User: The target is a NusG-like N-terminal domain-containing protein from Pseudomonadota.

Target sequence: MSQTDPWLVLRTRSHQENTVELCLRQKQIIAYLPRHQVPRRRANGPRTFVQMPLFPGYIFVQPRMDQFEHMRYIRGSCGLILSGDKPAVMPERDLEAVQILVSSRTDLTVNPRLMPGERVEVVAGPFMGIQGELIRIKNEDRLVINAPLLSSSVSVEVDVDDVTSLEPRKVYSAVKPVSYQGIPA

Starting minibinder: GPLEDVEILRVRVEVFDRRIDGEDYDLFRLTINIRLSSGRRRRLRHNVLLPASFTLATHFLLIEMSVHQHLLQNGYEAEVGLPFVEVDPDDDDQ

Folding the sequences together gives this model.
Amino acid sequence: MSQTDPWLVLRTRSHQENTVELCLRQKQIIAYLPRHQVPRRRANGPRTFVQMPLFPGYIFVQPRMDQFEHMRYIRGSCGLILSGDKPAVMPERDLEAVQILVSSRTDLTVNPRLMPGERVEVVAGPFMGIQGELIRIKNEDRLVINAPLLSSSVSVEVDVDDVTSLEPRKVYSAVKPVSYQGIPA
Amino acid sequence: GPLEDVEILRVRVEVFDRRIDGEDYDLFRLTINIRLSSGRRRRLRHNVLLPASFTLATHFLLIEMSVHQHLLQNGYEAEVGLPFVEVDPDDDDQ
Repeated sequence: MSQTDPWLVLRTRSHQENTVELCLRQKQIIAYLPRHQVPRRRANGPRTFVQMPLFPGYIFVQPRMDQFEHMRYIRGSCGLILSGDKPAVMPERDLEAVQILVSSRTDLTVNPRLMPGERVEVVAGPFMGIQGELIRIKNEDRLVINAPLLSSSVSVEVDVDDVTSLEPRKVYSAVKPVSYQGIPA
Repeated sequence: GPLEDVEILRVRVEVFDRRIDGEDYDLFRLTINIRLSSGRRRRLRHNVLLPASFTLATHFLLIEMSVHQHLLQNGYEAEVGLPFVEVDPDDDDQ
């Protein structure tokens, strides 16, 4: 039977991720602190890497239900992240996928590429304002767009940074609410 | 160096479909509007690519964490707690 205790997210003070992880392990609380390697610059030495938290200020935790209230008292902890009035839950399947992506060196915050067939708009450069369809990715810096011209179409080559997708599938917004006297957001 | 405390005014998230090496991803294009300690406003942009198979709750959680990370990288500290709601795609980013 799989674990019945949910994975939660614990907010930590800046630079206290390793301290919190150690305290959690000493208390026998299962924790996962995802890390990635970043290059360390050296003047005359060989190239080295340091391990850095992938999400600074956060650690995933799997406490028992009777431990939830104690999480804010862990040294370096700022308490559990909430969704409404309850701890935010990370499904185990999703967390396992994060672990796989981290181990495979896939960057979760990569600057993504546009795909052929996508409707796009040129938002900078000499072709600014052109809307069309991405035909192909020429290289890491250059795209080819098919755009209408009078009764026909033309292909133009543009910088990948000058193009954006025209139609998002969905849009979400988070607005910090204005707090009135006695009425929280 | 020391971090500047800022206030998050709005985070707008546009979602696009991506398919990379046979796998489906969601591209999240973030626009983060903040107020600096001086009272001036600044707009930051950040992209997050996550598997489409993740639940929406996981997407929002990781996006919130990525916003915090992006602010820290820019020398800013803010209270993050981002109650995302779906809005009309045709609304201007304000």

All structures and outcomes here are computed predictions about the interface, not measurements.

Rate the binder change E64I as positive, negative, or null for affinity.

Expert: Null, by prediction. Binder E64, in helix 1, only grazes target Y58 and I81, and isoleucine just brushes Y58, so there seems to be little to lose at this position in the starting design. That design remains the baseline.

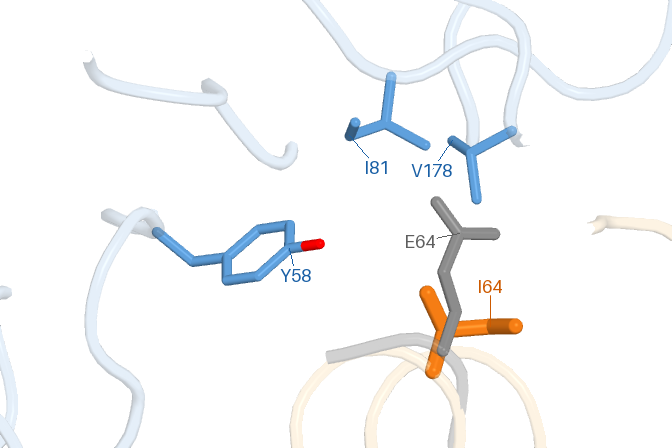
Binder change E64I near target Y58, I81 and V178, with the old side chain gray, the new one orange and target residues blue. These views use one predicted model apiece and draw its polar contacts as dashes; the text goes by what most predictions agree on, which may be fewer bonds.

User: Give a verdict on F54W: tighter, looser, or same binding?

Expert: Looser, as modelled. From a binder loop, F54 rests against the target helix at D94, A97 and V98. Tryptophan keeps those contacts and reaches target L101, but binder M65 leaves target F60, and binder Q69 loses its hydrogen bond to the backbone of target L54. The larger ring may nudge helix 1 out of position.

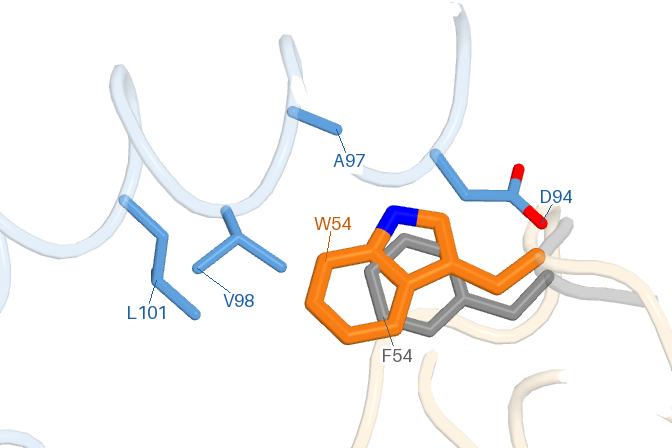
Binder change F54W beside target D94, A97, V98 and L101.

User: Does G81D confer improved recognition of the target?

Expert: No; predicted recognition is unaffected. The backbone of binder loop residue G81 hydrogen-bonds to target K176. Aspartate only skims that lysine, forming no salt bridge despite the opposite charge, and the lost bond appears dispensable.

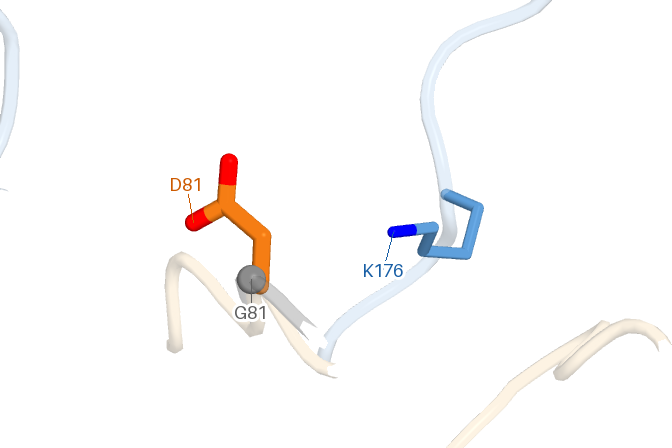
Binder change G81D beside target K176.

User: Is L61I positive, negative, or null for affinity?

Expert: Positive, the prediction says, and this mutant becomes the baseline. In binder helix 1, both leucine and isoleucine sit on a hydrophobic patch of target V9, I81, A88 and M90. The differences lie elsewhere: binder E64 gains a salt bridge to target R11 and settles against I81, while binder L49 and L62 lose contact with target P112 and F55, respectively. Isoleucine branches closer to the backbone, which may seat the helix in a way that engages E64.

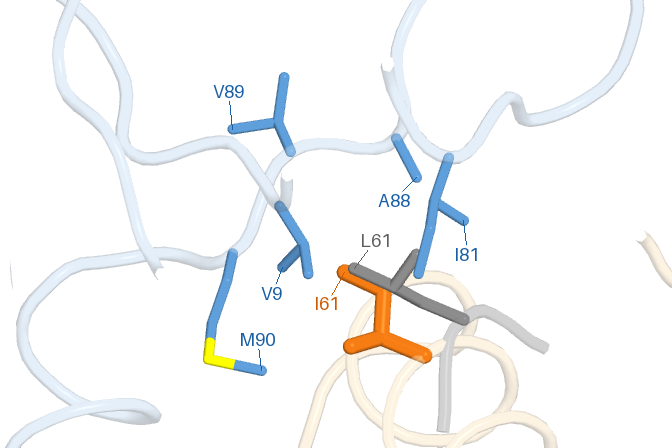
Binder change L61I among target V9, I81, A88, V89 and M90.

User: With L61I in place, is binding tighter, looser, or the same after F60M?

Expert: About the same, as computed, so F60 stays. This binder helix 1 residue leans on target Y172, and methionine does too. A flexible nonpolar side chain can apparently stand in for the aromatic ring.

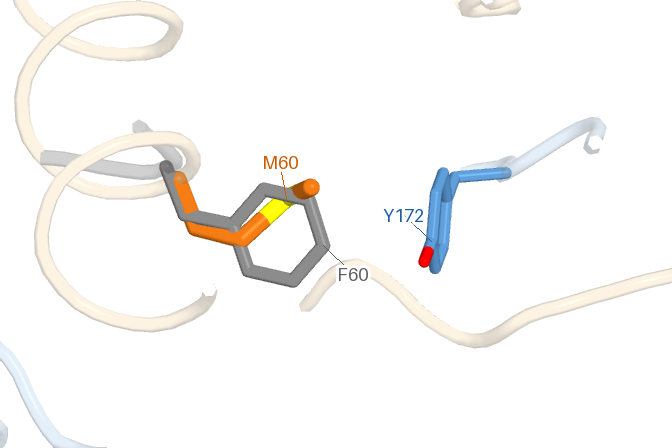
Binder change F60M beside target Y172.

User: Does F60K improve recognition?

Expert: No, predicted recognition worsens. Lysine fails to hold target Y172, and binder F84 also leaves that ring. Binder I61 loses target I81, and the salt bridge from binder E64 to target R11 breaks. Since methionine is tolerated, the likely problem is placing a charge where nonpolar packing is needed.

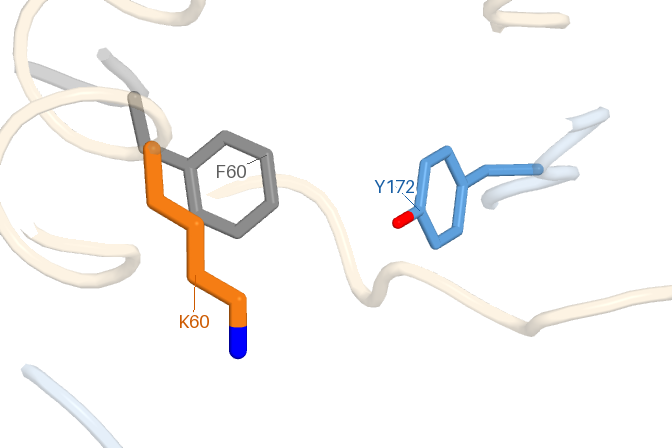
Binder change F60K beside target Y172.

User: How would you rate R10E for affinity?

Expert: Null is the expectation, and the baseline is unchanged. On binder strand 1, arginine and glutamate each hydrogen-bond to target S173 and lie against V175. Both contacts survive the reversal, suggesting that the sign of the charge matters little here.

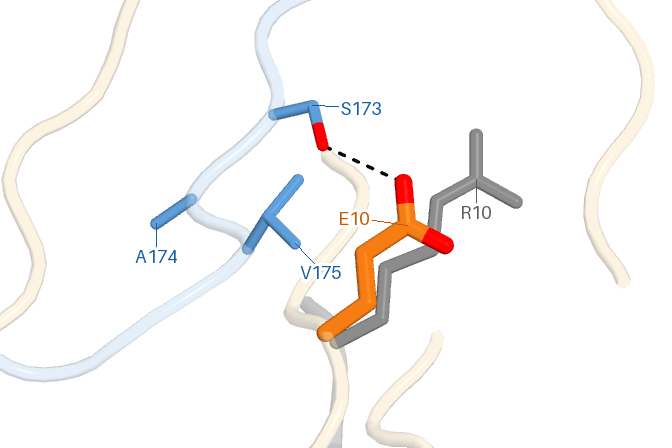
Binder change R10E alongside target S173, A174 and V175.

User: What is the verdict on binding for E7S?

Expert: The same, by prediction, so it is not kept. Neither residue at this binder strand 1 position engages the target consistently. Other contacts reshuffle: binder E64, for example, trades its salt bridge with target R11 for a hydrogen bond to target Y180, while binder H68 picks up R11. The gains and losses may cancel.

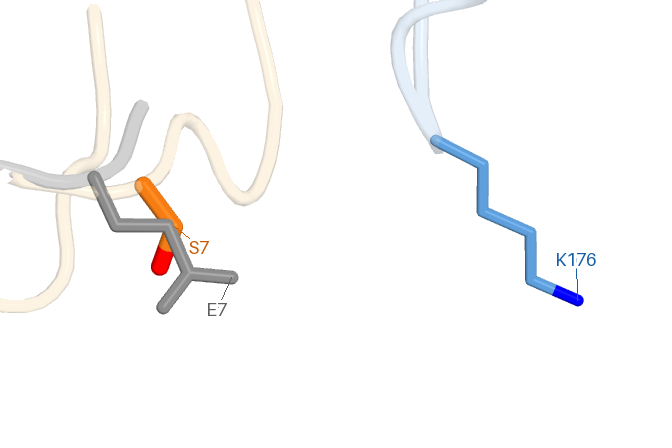
Binder change E7S with target K176.

User: Does V85T confer better recognition?

Expert: Yes, predicted recognition improves, and V85T joins L61I in the baseline. This binder loop position pairs backbone to backbone with target S173 both before and after. Threonine retains valine's branched shape while replacing a methyl with a hydroxyl, but the contacts do not explain the gain.

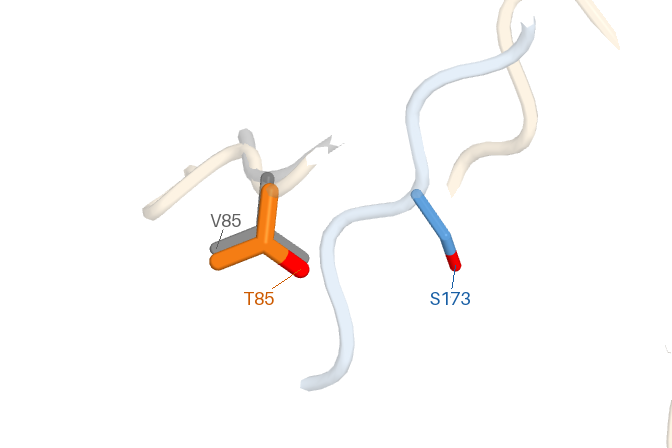
Binder change V85T beside target S173.

User: Rate N47Q against that baseline: positive, negative, or null?

Expert: Null for modelled affinity, so N47 stays. On binder strand 3, asparagine rests on target P112. Glutamine instead lies against target R113, hydrogen-bonds to its backbone, and pairs its own backbone with target V110. The new bonds bring no clear benefit, perhaps because they replace bonds to water.

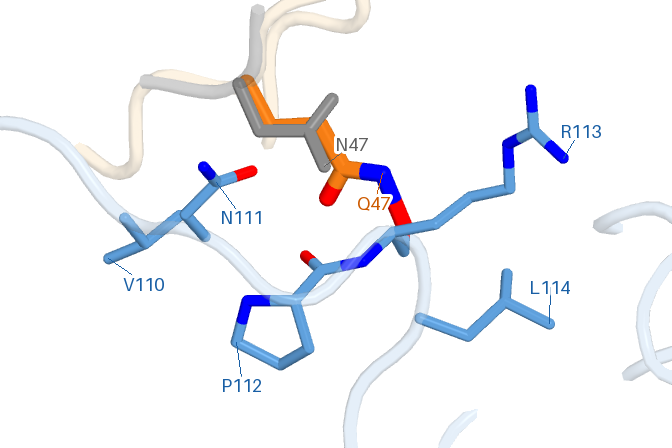
Binder change N47Q near target V110, N111, P112, R113 and L114.

User: Tighter, looser, or the same with V80R?

Expert: Looser, according to the prediction. Binder loop residue V80 uses its backbone to hydrogen-bond with target R11. Arginine gives up that bond and presses against target R11 and Y58. Binder E64 loses its salt bridge to R11, and binder H68 its hydrogen bond to the backbone of target P56. A bulky positive side chain probably crowds this site and repels the target's arginine.

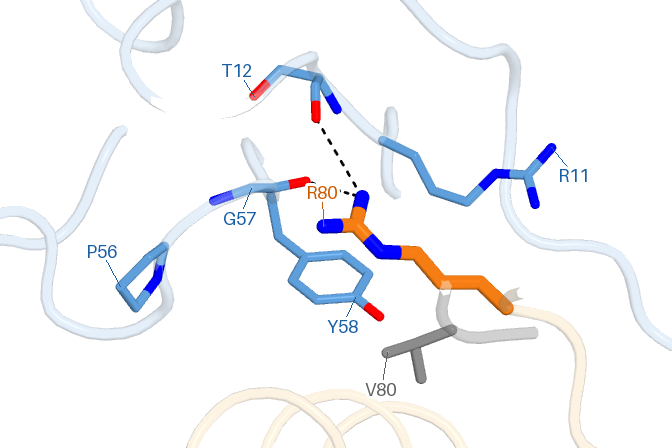
Binder change V80R near target R11, T12, P56, G57 and Y58.

User: Is the target better recognized with F84N?

Expert: No, computed recognition worsens. The ring of binder loop residue F84 covers target Y172, S173 and A174, whereas asparagine hydrogen-bonds to target S83 instead. Some packing appears elsewhere, but binder L82 leaves target A174, binder I61 leaves target I81, and binder E64 loses its salt bridge. A small polar group seems unable to replace broad nonpolar contact with this strand.

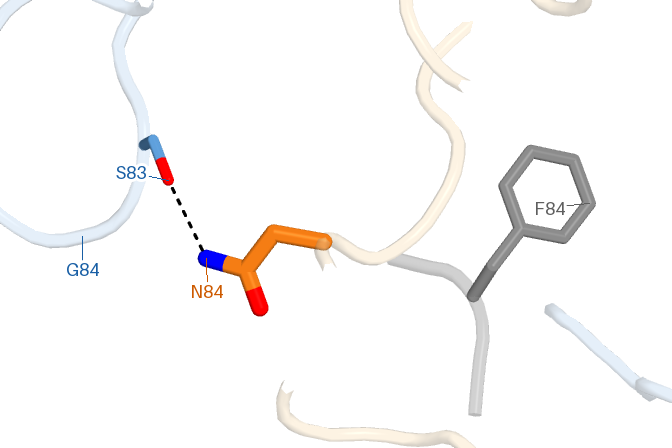
Binder change F84N near target S83 and G84, with the old binder laid onto the new pose.

User: Positive, negative, or null for P83Q?

Expert: Null for expected affinity, and the baseline holds. Proline in this binder loop only brushes target S173, A174 and V175. Glutamine hydrogen-bonds to the backbone of target L82 and G84, while binder E64 loses its salt bridge to target R11, possibly an even trade.

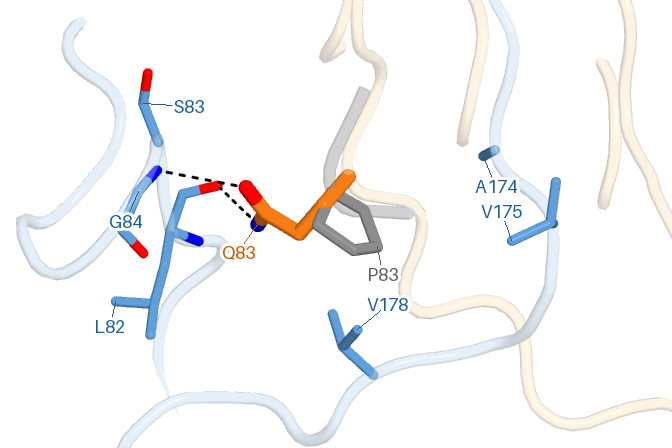
Binder change P83Q near target L82, S83, G84, A174 and V175.

User: Give a verdict on F54W, this time alongside L61I and V85T.

Expert: Looser binding is again predicted. Tryptophan keeps target A97 and V98 and adds L101, but now drops D94. Binder L62 regains target F55, yet binder E64, Q69 and L72 lose their links to target R11, L54 and P56, respectively. The Q69 bond disappears in both backgrounds, supporting the idea that extra bulk here disturbs helix 1.

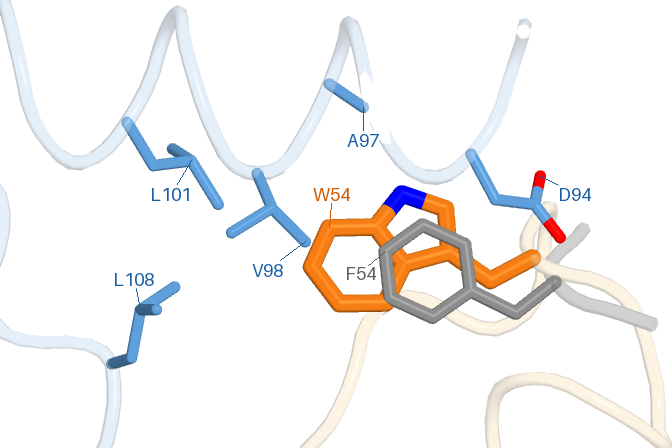
Binder change F54W among target D94, A97, V98, L101 and L108.

User: Does E64Q confer improved recognition?

Expert: No, predicted recognition becomes far worse. In this baseline, binder E64 forms a salt bridge with target R11, hydrogen-bonds to target Y58, and nestles against Y58 and I81. Glutamine, similar in size but neutral, merely grazes target I81, which binder I61 also loses.

The contrast with E64I probably reflects context, since E64 is hardly engaged in the starting design. The salt bridge alone is unlikely to explain the drop, because the E7S and P83Q mutants lose it without clear cost. Losing the whole group of contacts is a more plausible cause.

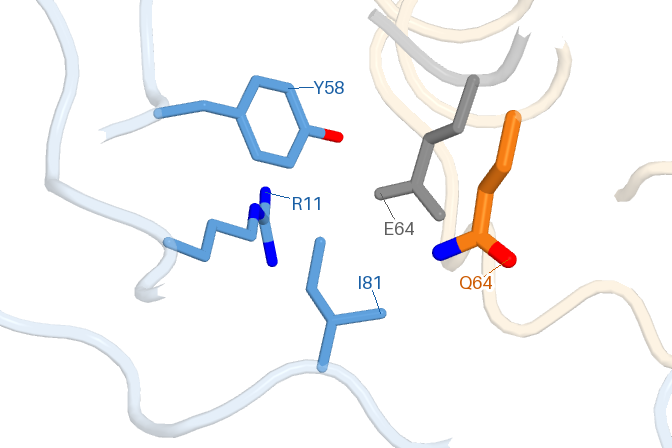
Binder change E64Q beside target R11, Y58 and I81.

User: Rate T58Y as positive, negative, or null for affinity.

Expert: Strongly negative, by prediction. Binder T58, in helix 1, fits against target M90 and D94 and hydrogen-bonds to D94. The tyrosine mutant cannot be placed reliably on the target, so its contacts are unknown. The ring may simply be too large for the space threonine occupies.

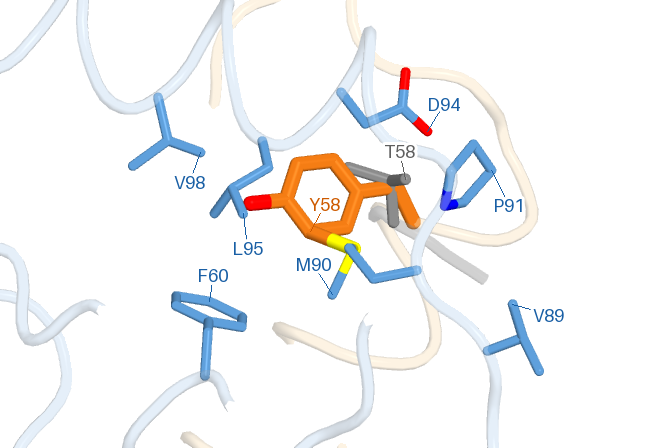
Binder change T58Y with target F60, M90, P91, D94 and V98.

User: Which design comes out best overall?

Expert: The mutant carrying L61I and V85T. It is predicted to bind far better than the starting design, and its interface is modelled with confidence.

Its sequence is: GPLEDVEILRVRVEVFDRRIDGEDYDLFRLTINIRLSSGRRRRLRHNVLLPASFTLATHFILIEMSVHQHLLQNGYEAEVGLPFTEVDPDDDDQ

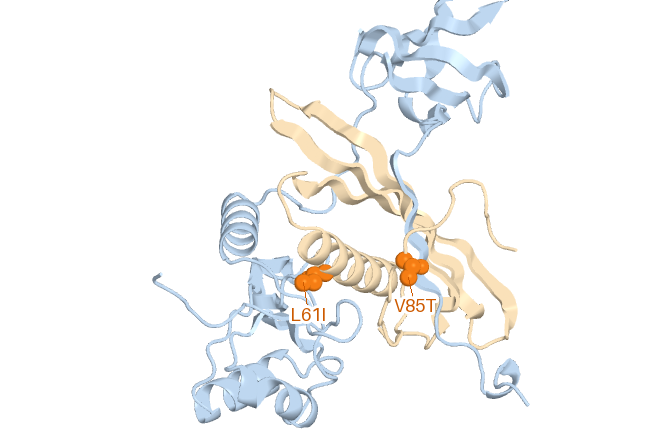
The whole final complex, with the target pale blue, the binder pale orange, and the side chains from L61I and V85T as orange spheres.

User: What does this target want from a binder?

Expert: The predictions favor backbone pairing along the target strand from R169 to A174, supplied by binder V11, V13, V15, T85 and V87, with threonine preferred over valine at 85. They also favor nonpolar cover for target Y172: phenylalanine or methionine at binder 60, and phenylalanine at binder 84. Salt bridges join binder D17 and D26 to target R169, and binder R18 to target E118, though no mutant tests them.

Along binder helix 1, the preference is for isoleucine at 61 on the target's hydrophobic patch and, with that in place, glutamate at 64 facing target R11 and Y58. The target helix around D94 is best met by compact threonine at binder 58 and phenylalanine at binder 54.

Binder positions 7, 10, 47, 81 and 83 tolerate the changes tried without benefiting. The predictions argue against larger rings at binder 54 or 58, lysine at 60, a small polar residue at 84, arginine at 80 next to target R11, and neutralizing binder E64 once it is engaged.